Engineer: The target is a bacterial carbonic anhydrase, an enzyme that interconverts carbon dioxide and bicarbonate. Its sequence is: MFDDLMDGNARYAESFDLADMPGQAARGVGIVCCMDSRLDPPAIFDLKVGDAKVLRTPGGRLTPDAHIGLIVGSHVLGIDRIVMLAHTKCAMASGDDTSVIEKVRQTDGTDLSGMRIGSTPDQMAGLRHDVATLRRDPLVAADVCGMVYDVTTGQVERVC

The starting design, an 83-residue minibinder, is: GYDFDLDNILDELMYVFLRVFVEEARENPGQLDALYDEFLDRFYSDAQFLEGRDGRRAVRRSYRRFRRELRREYNRVRRERRQ

Here is the predicted structure of the unmutated complex.
Amino acid sequence: MFDDLMDGNARYAESFDLADMPGQAARGVGIVCCMDSRLDPPAIFDLKVGDAKVLRTPGGRLTPDAHIGLIVGSHVLGIDRIVMLAHTKCAMASGDDTSVIEKVRQTDGTDLSGMRIGSTPDQMAGLRHDVATLRRDPLVAADVCGMVYDVTTGQVERVC
Amino acid sequence: GYDFDLDNILDELMYVFLRVFVEEARENPGQLDALYDEFLDRFYSDAQFLEGRDGRRAVRRSYRRFRRELRREYNRVRRERRQ
Repeated sequence: MFDDLMDGNARYAESFDLADMPGQAARGVGIVCCMDSRLDPPAIFDLKVGDAKVLRTPGGRLTPDAHIGLIVGSHVLGIDRIVMLAHTKCAMASGDDTSVIEKVRQTDGTDLSGMRIGSTPDQMAGLRHDVATLRRDPLVAADVCGMVYDVTTGQVERVC
Repeated sequence: GYDFDLDNILDELMYVFLRVFVEEARENPGQLDALYDEFLDRFYSDAQFLEGRDGRRAVRRSYRRFRRELRREYNRVRRERRQ
């Protein structure tokens, strides 16, 4: 039932050379994103294994366990900048892209008009809320940014 | 992400909370009592979340230690304000 995964691991292990890699985030980045299989956050930002900490949560939201992980990560594991990463065509956030694009523009002037979001105003509100939550938390010792990844183009836009 | 090799995650959490409490209390002297209550409650909640149901004894022990240490820092900052 899992033989194909074991075969894949056998091939991976043949050229493995990361045995001495430290557990610290070498580029100081923590990324929180959705579990959607189309997202590969290190690749999206041209990062290598060991460069960043990546947390996957339902809808890319700041869950209680992600929040605690970022607190500890920012003090102990080398995270000094955090990206909350939303993405277009998220199953957790279906809705009218036109209304989301206009609401984001009205909120802070960010222009997502070239991006197919596949989301609702609630998704962007959730992203902004989660970024604000991290920013105002004195226990989080890192800069925080909110971004949106377009699954159709591979481009990222900073939202907040 | 949760496969941290942290020998005592509750101790790390406690030290982070104590350090940040002192910094916030010194920067916001009028909020000392509110910060004390907030940090005490938040530590307990976060420690419970980290350990889950099976770690209740460890959480209670760590919380009692944290409460003692937080009170010492609270008193130290309070005395500094009066000087």

Which site does it occupy?

Analyst: A largely hydrophobic surface of the target, where a helical stretch carrying Pro64, Asp65, Ile68, Val72, His75 and Val76 is joined by the loop residues Leu77, Asp137, Pro138 and Leu139 and the strand residues Lys53 and Leu55. All structures and binding effects here are computed, not measured.

Engineer: Does p.Phe4Asn, in the binder's N-terminal loop, give the target a stronger partner than the starting design?

Analyst: No, a weaker one is predicted. Binder Phe4 rests against target Leu77, whereas the asparagine variant has no reliable bound arrangement. A small polar amide probably cannot replace the ring's hydrophobic contact. The starting design remains the parent sequence, which changes only when a variant improves on it.

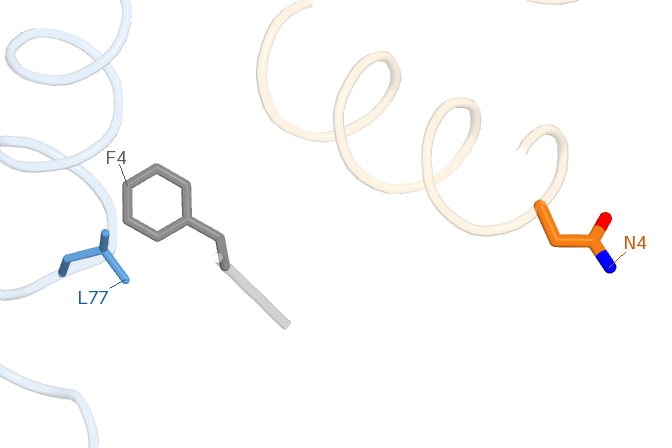
Close-up of p.Phe4Asn laid onto the parent's pose near target Leu77, with the old side chain gray, the new one orange and the target blue. Each close-up shows one of several predicted models, with close polar atoms joined by dashes; the discussion ignores those that don't recur across predictions.

Engineer: What is your verdict on p.Val20Leu, in the binder's first helix?

Analyst: Unfavourable; predicted binding goes down sharply. Binder Val20 sits against target Pro138 and Leu139, and with leucine the binder cannot be placed with confidence. Both side chains are hydrophobic, so the likely problem is leucine's size or shape.

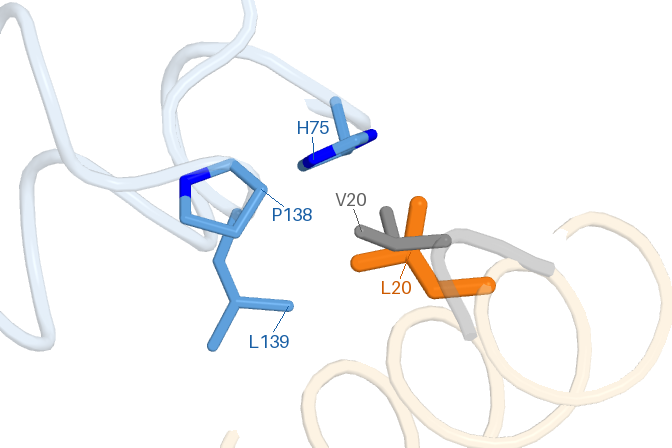
The p.Val20Leu mutation beside target His75, Pro138 and Leu139.

Engineer: Does the p.Glu23Arg variant, changed further along that helix, gain or lose affinity?

Analyst: It gains a great deal of predicted affinity and becomes the parent sequence. Binder Glu23 has no lasting contact with the target, while Arg23 hydrogen-bonds to the backbone of target Pro138. Arginine is long and can donate a hydrogen bond to a carbonyl oxygen, as glutamate cannot, which plausibly explains the gain.

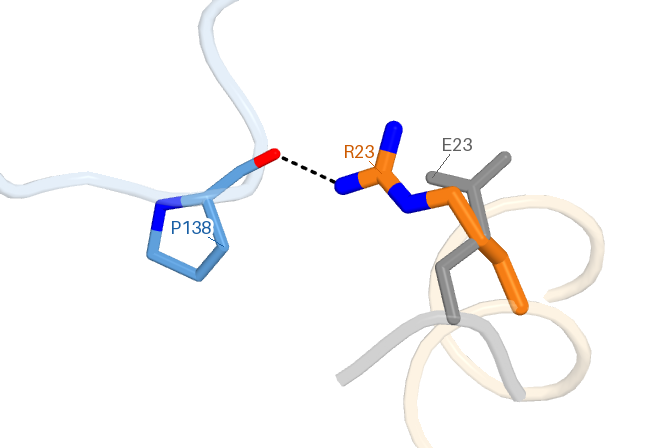
The p.Glu23Arg mutation beside target Pro138.

Engineer: Is p.Phe4Tyr, back in the binder's loop, expected to enhance or reduce affinity?

Analyst: It is expected to reduce it greatly. In this parent, binder Phe4 lies against target Gly69, Val72 and Leu77, but Tyr4 keeps no stable contact. The only chemical difference is a hydroxyl, which may be costly to bury in such a nonpolar patch.

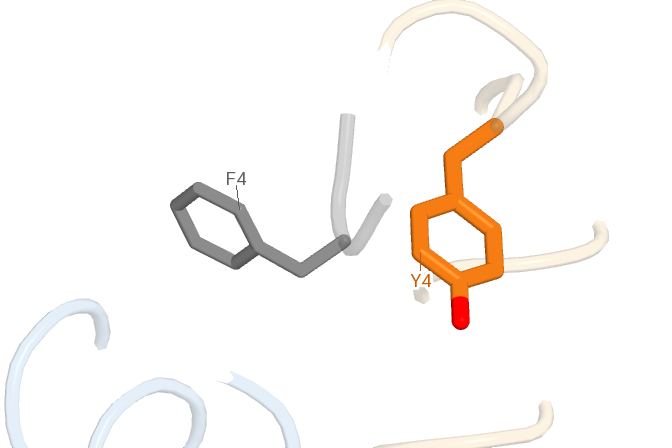
The p.Phe4Tyr mutation, with the old binder laid onto the new pose and no target residue close enough to draw.

Engineer: Would p.Phe4Arg, at the same position, make a stronger partner than the parent sequence?

Analyst: No, a far weaker one in the model. Binder Arg4 gives up the ring's contacts with target Gly69, Val72 and Leu77, presumably because a charge suits that patch poorly. Binder Phe49 picks up target Asp65 and Ile68, but that does not compensate.

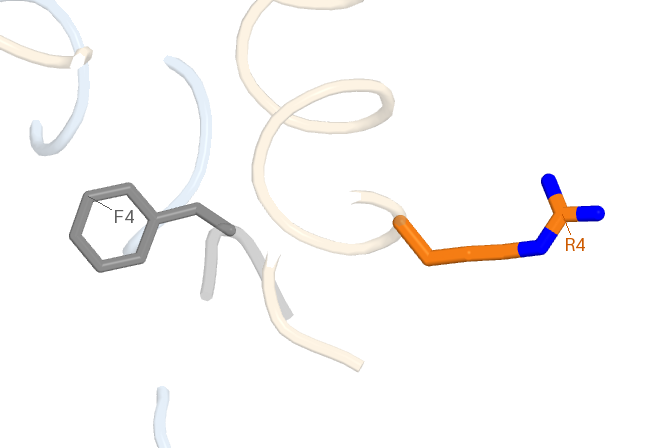
The p.Phe4Arg mutation, with the old binder laid onto the new pose and no target residue within drawing range.

Engineer: How do you judge p.Leu13Met, in the binder's first helix?

Analyst: Unfavourable; computed binding falls steeply. Binder Leu13 presses on target Ile68, and the methionine variant finds no dependable way to sit on the target. Branched leucine may supply a shape that the more flexible, unbranched methionine does not hold.

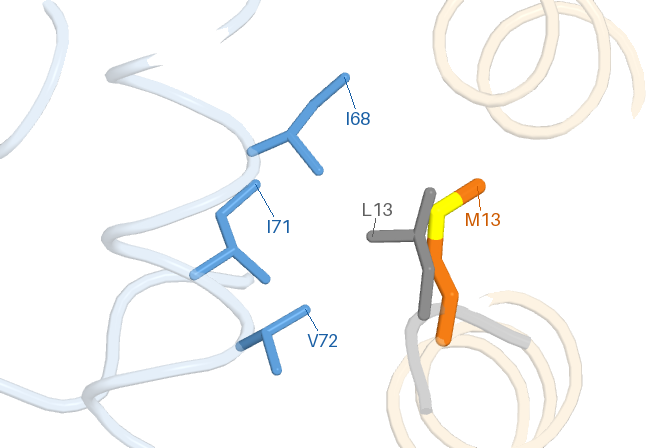
The p.Leu13Met mutation beside target Ile68, Ile71 and Val72.

Engineer: Explain whether p.Phe49Val, in the binder's second helix, gains or loses affinity.

Analyst: It is predicted to gain, and it joins Arg23 in the parent sequence. Binder Phe49 touches only target Pro64 in the preceding parent, while Val49 meets Pro64, Asp65 and Ile68. A compact hydrophobic group seems to settle more closely against this end of the target helix.

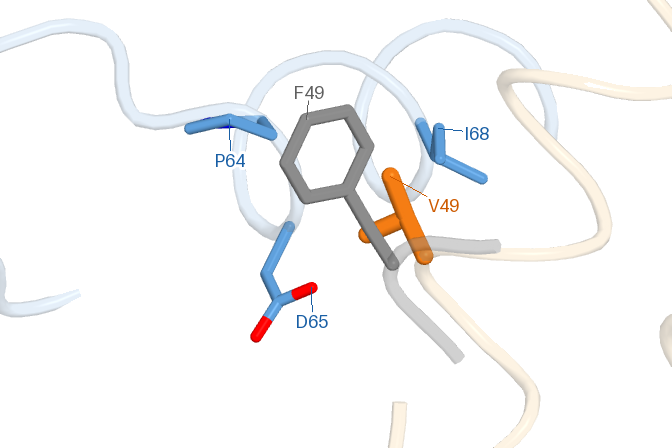
The p.Phe49Val mutation beside target Pro64, Asp65 and Ile68.

Engineer: Should p.Arg23Pro, in the first helix, be affinity-enhancing or affinity-reducing?

Analyst: The expectation is strongly reducing. Proline cannot supply binder Arg23's hydrogen bond to the backbone of target Pro138, and no convincing complex emerges. Proline also tends to disrupt helices, so either effect could be responsible.

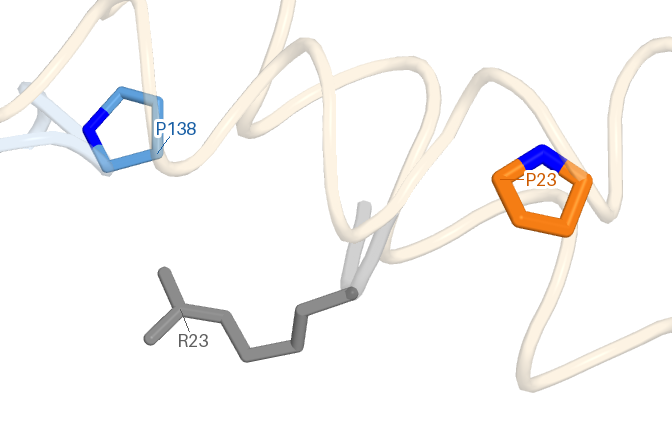
The p.Arg23Pro variant laid onto the parent's pose, beside target Pro138.

Engineer: Does the target get a stronger partner from p.Val49Lys, in the second helix?

Analyst: No, the prediction is a much weaker one. Binder Lys49 retains valine's contacts with target Pro64 and Ile68 but loses Asp65, and no salt bridge appears despite the opposite charges. Taken with phenylalanine, this suggests that a compact fit matters more here than reach or charge.

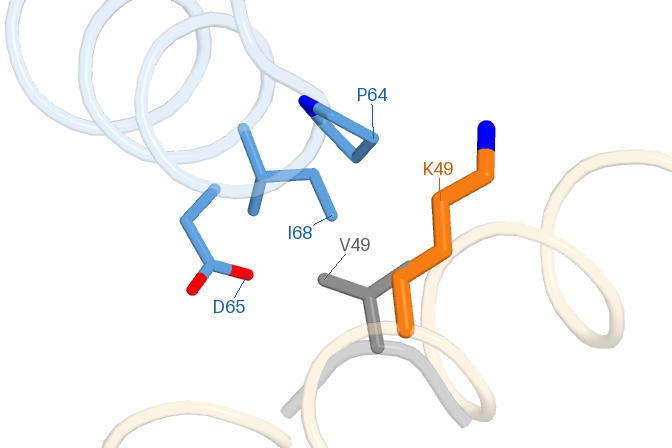
The p.Val49Lys mutation beside target Pro64, Asp65 and Ile68.

Engineer: What verdict would you give p.Val20Phe, in the first helix?

Analyst: Unfavourable; modelled binding drops a long way. Binder Phe20 keeps target Pro138 and Leu139 and adds His75. However, binder Arg23 loses its hydrogen bond to target Pro138, and binder Glu24 loses its packing there. The bulky ring probably holds its neighbours away from the target loop.

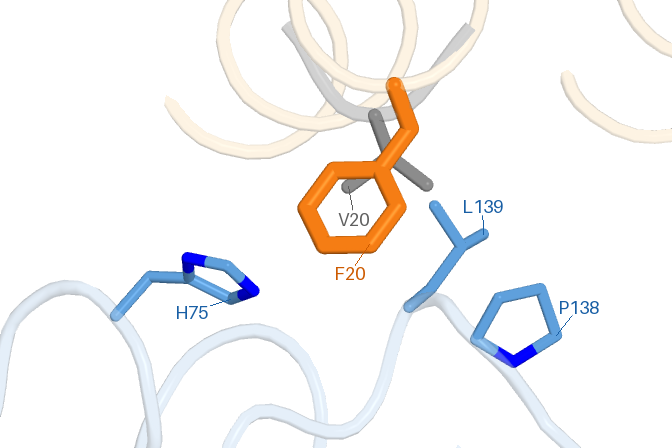
The p.Val20Phe mutation beside target His75, Pro138 and Leu139.

Engineer: Is affinity gained or lost with p.Phe17Arg, one helical turn earlier?

Analyst: Lost, and heavily, according to the prediction. Binder Phe17 leans on target Leu139, while the arginine variant's placement is uncertain. Putting a charge against leucine likely spoils a hydrophobic pairing.

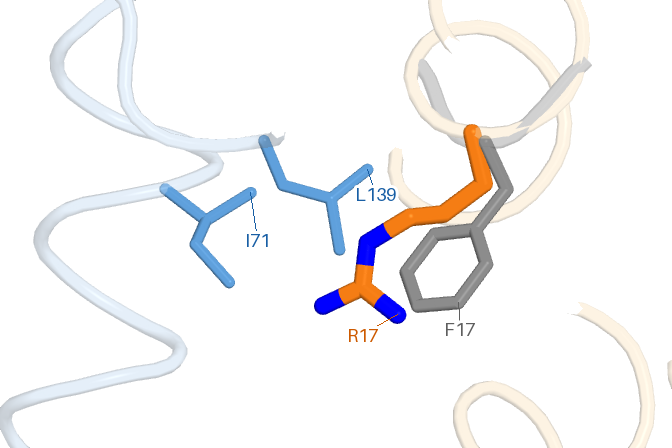
The p.Phe17Arg variant laid onto the parent's pose, beside target Ile71 and Leu139.

Engineer: Do you expect p.Glu24Gly, also in the first helix, to enhance or reduce affinity?

Analyst: I expect a large reduction. Binder Glu24 lies against target Pro138, and glycine has no side chain to maintain that contact. It may also loosen the helix. A new contact between binder Phe39 and target Leu139 does not make up the difference.

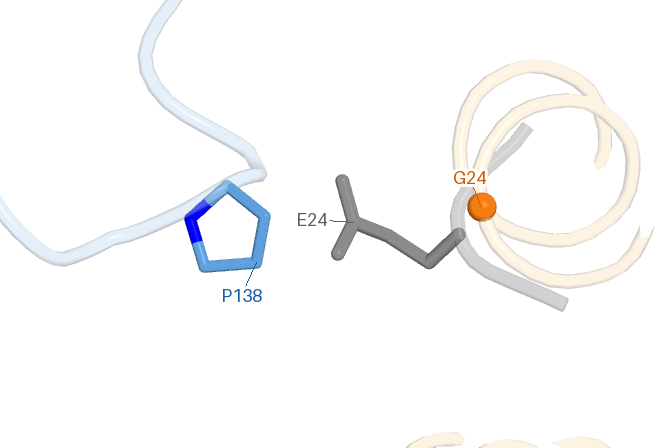
The p.Glu24Gly mutation beside target Pro138.

Engineer: Is the p.Val20Met variant a stronger partner than the parent sequence?

Analyst: No, it is computed to be far weaker. Binder Val20's fit against target Pro138 and Leu139 gives way to a complex too uncertain to interpret. Leucine, phenylalanine and methionine are all larger than valine and all fare badly, which points to limited room.

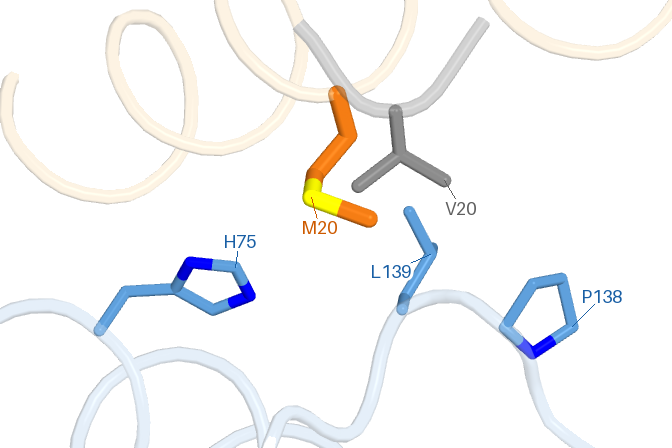
The p.Val20Met mutation beside target His75, Pro138 and Leu139.

Engineer: What is the verdict on p.Glu12Ala, earlier in the first helix?

Analyst: Neutral; predicted binding is about flat, so the parent sequence stays. Binder Glu12 contacts target Val76, whereas Ala12 only grazes Val72. Elsewhere, binder Ile9 gains target Val72 and binder Phe39 gains target Leu139. These shifts may cancel, or glutamate may simply contribute little.

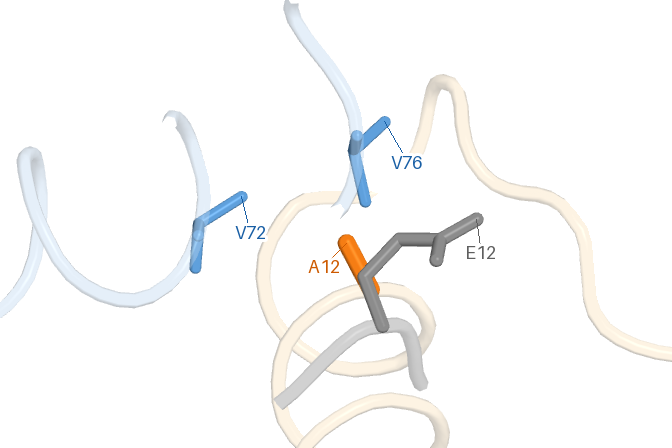
The p.Glu12Ala mutation beside target Val72 and Val76.

Engineer: Does p.Asp54Phe, in the binder's second helix, gain or lose affinity?

Analyst: It gains predicted affinity and is carried into the parent sequence. Neither Asp54 nor Phe54 touches the target consistently, so direct contacts do not explain the result. Binder Phe4, Ile9 and Leu13 pick up target Gly69, Val72 and Ile68, respectively. An indirect effect on how the binder sits is possible, though these contacts also come and go in earlier models.

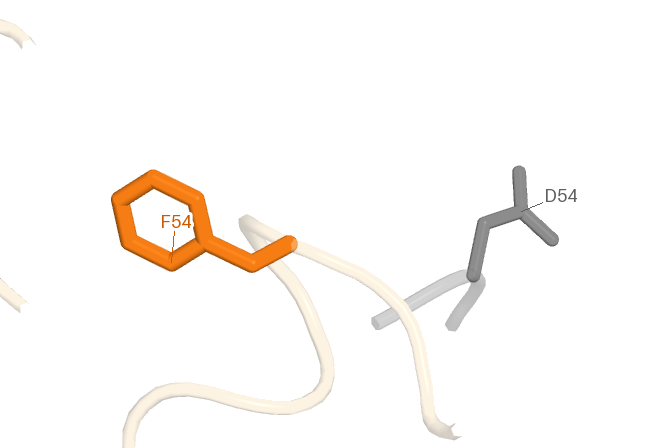
The p.Asp54Phe mutation, with the old binder laid onto the new pose and no target residue near enough to show.

Engineer: On this new parent, is p.Glu12Ala expected to be affinity-enhancing or affinity-reducing?

Analyst: It is expected to be neither, and it is not kept. Binder Glu12 now only brushes target Val72 and Val76, while Ala12 sits against Val72. Meanwhile, binder Phe4 loses target Gly69, and binder Arg19 loses its hydrogen bond to target His75. The position appears to tolerate either residue in both backgrounds.

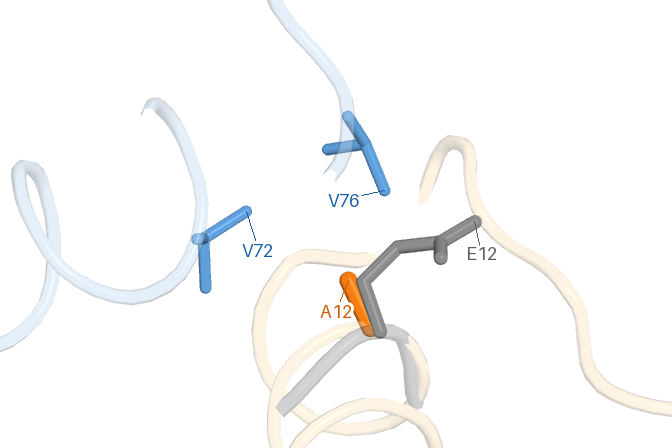
The p.Glu12Ala mutation in the newer parent, beside target Val72 and Val76.

Engineer: Does p.Tyr2Phe, in the binder's N-terminal loop, give the target a stronger partner?

Analyst: No, a roughly equivalent one is predicted, so tyrosine stays. Binder Tyr2 makes glancing contact with target Leu55, while Phe2 settles against Leu55 and Gly69. Removing the hydroxyl may let the ring approach more closely, but the added packing brings no clear benefit.

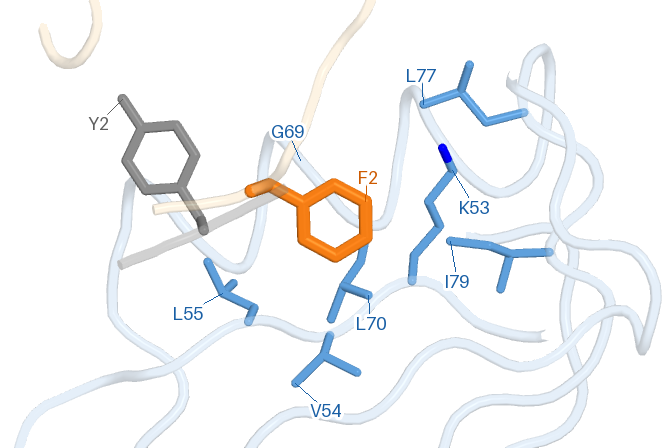
The p.Tyr2Phe mutation among target residues including Lys53, Leu55, Gly69 and Leu77.

Engineer: Which design is best overall?

Analyst: The p.Glu23Arg/p.Phe49Val/p.Asp54Phe variant, which is predicted to bind far better than the start and has a confidently modelled interface. Its sequence is: GYDFDLDNILDELMYVFLRVFVREARENPGQLDALYDEFLDRFYSDAQVLEGRFGRRAVRRSYRRFRRELRREYNRVRRERRQ

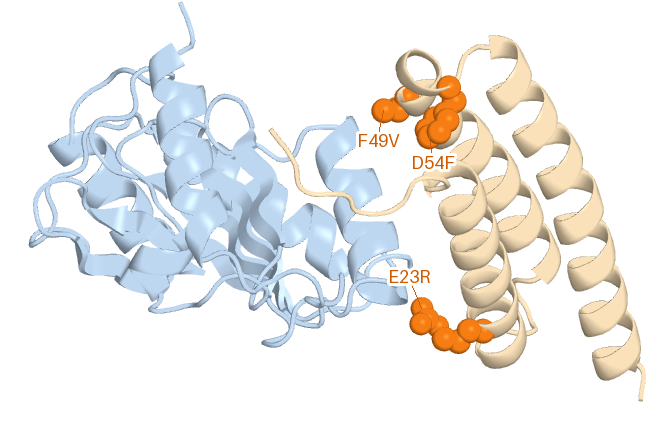
The whole final complex, with the target pale blue, the binder pale orange and the p.Glu23Arg/p.Phe49Val/p.Asp54Phe side chains as orange spheres.

Engineer: What does this target want from a binder?

Analyst: The predictions favour a closely fitted hydrophobic face. On the binder, that means phenylalanine at position 4 against target Leu55 and Gly69, leucine at 13 against Ile68 and Val72, and phenylalanine at 17 against Leu139. Compact valines are preferred at binder position 20, facing target Pro138 and Leu139, and at 49, facing Pro64, Asp65 and Ile68. Target Pro138 also takes a backbone hydrogen bond from binder Arg23 and packing from binder Glu24. Binder Phe54 is favoured for reasons that remain unclear.

Other contacts appear in the final model, though no variant tests them. Binder Asp5 and Arg42 form salt bridges with target Lys53 and Asp137, respectively, and binder Arg19 hydrogen-bonds to target His75. Binder Leu6, Ile9, Val16, Asp46 and Leu50 add packing.

In the binder, the predictions tolerate phenylalanine at 2 and alanine at 12. They argue against polar or charged groups at 4, methionine at 13, arginine at 17, larger side chains at 20, proline at 23, glycine at 24 and lysine at 49. Throughout, they favour side chains that fit the available space and preserve their neighbours' contacts.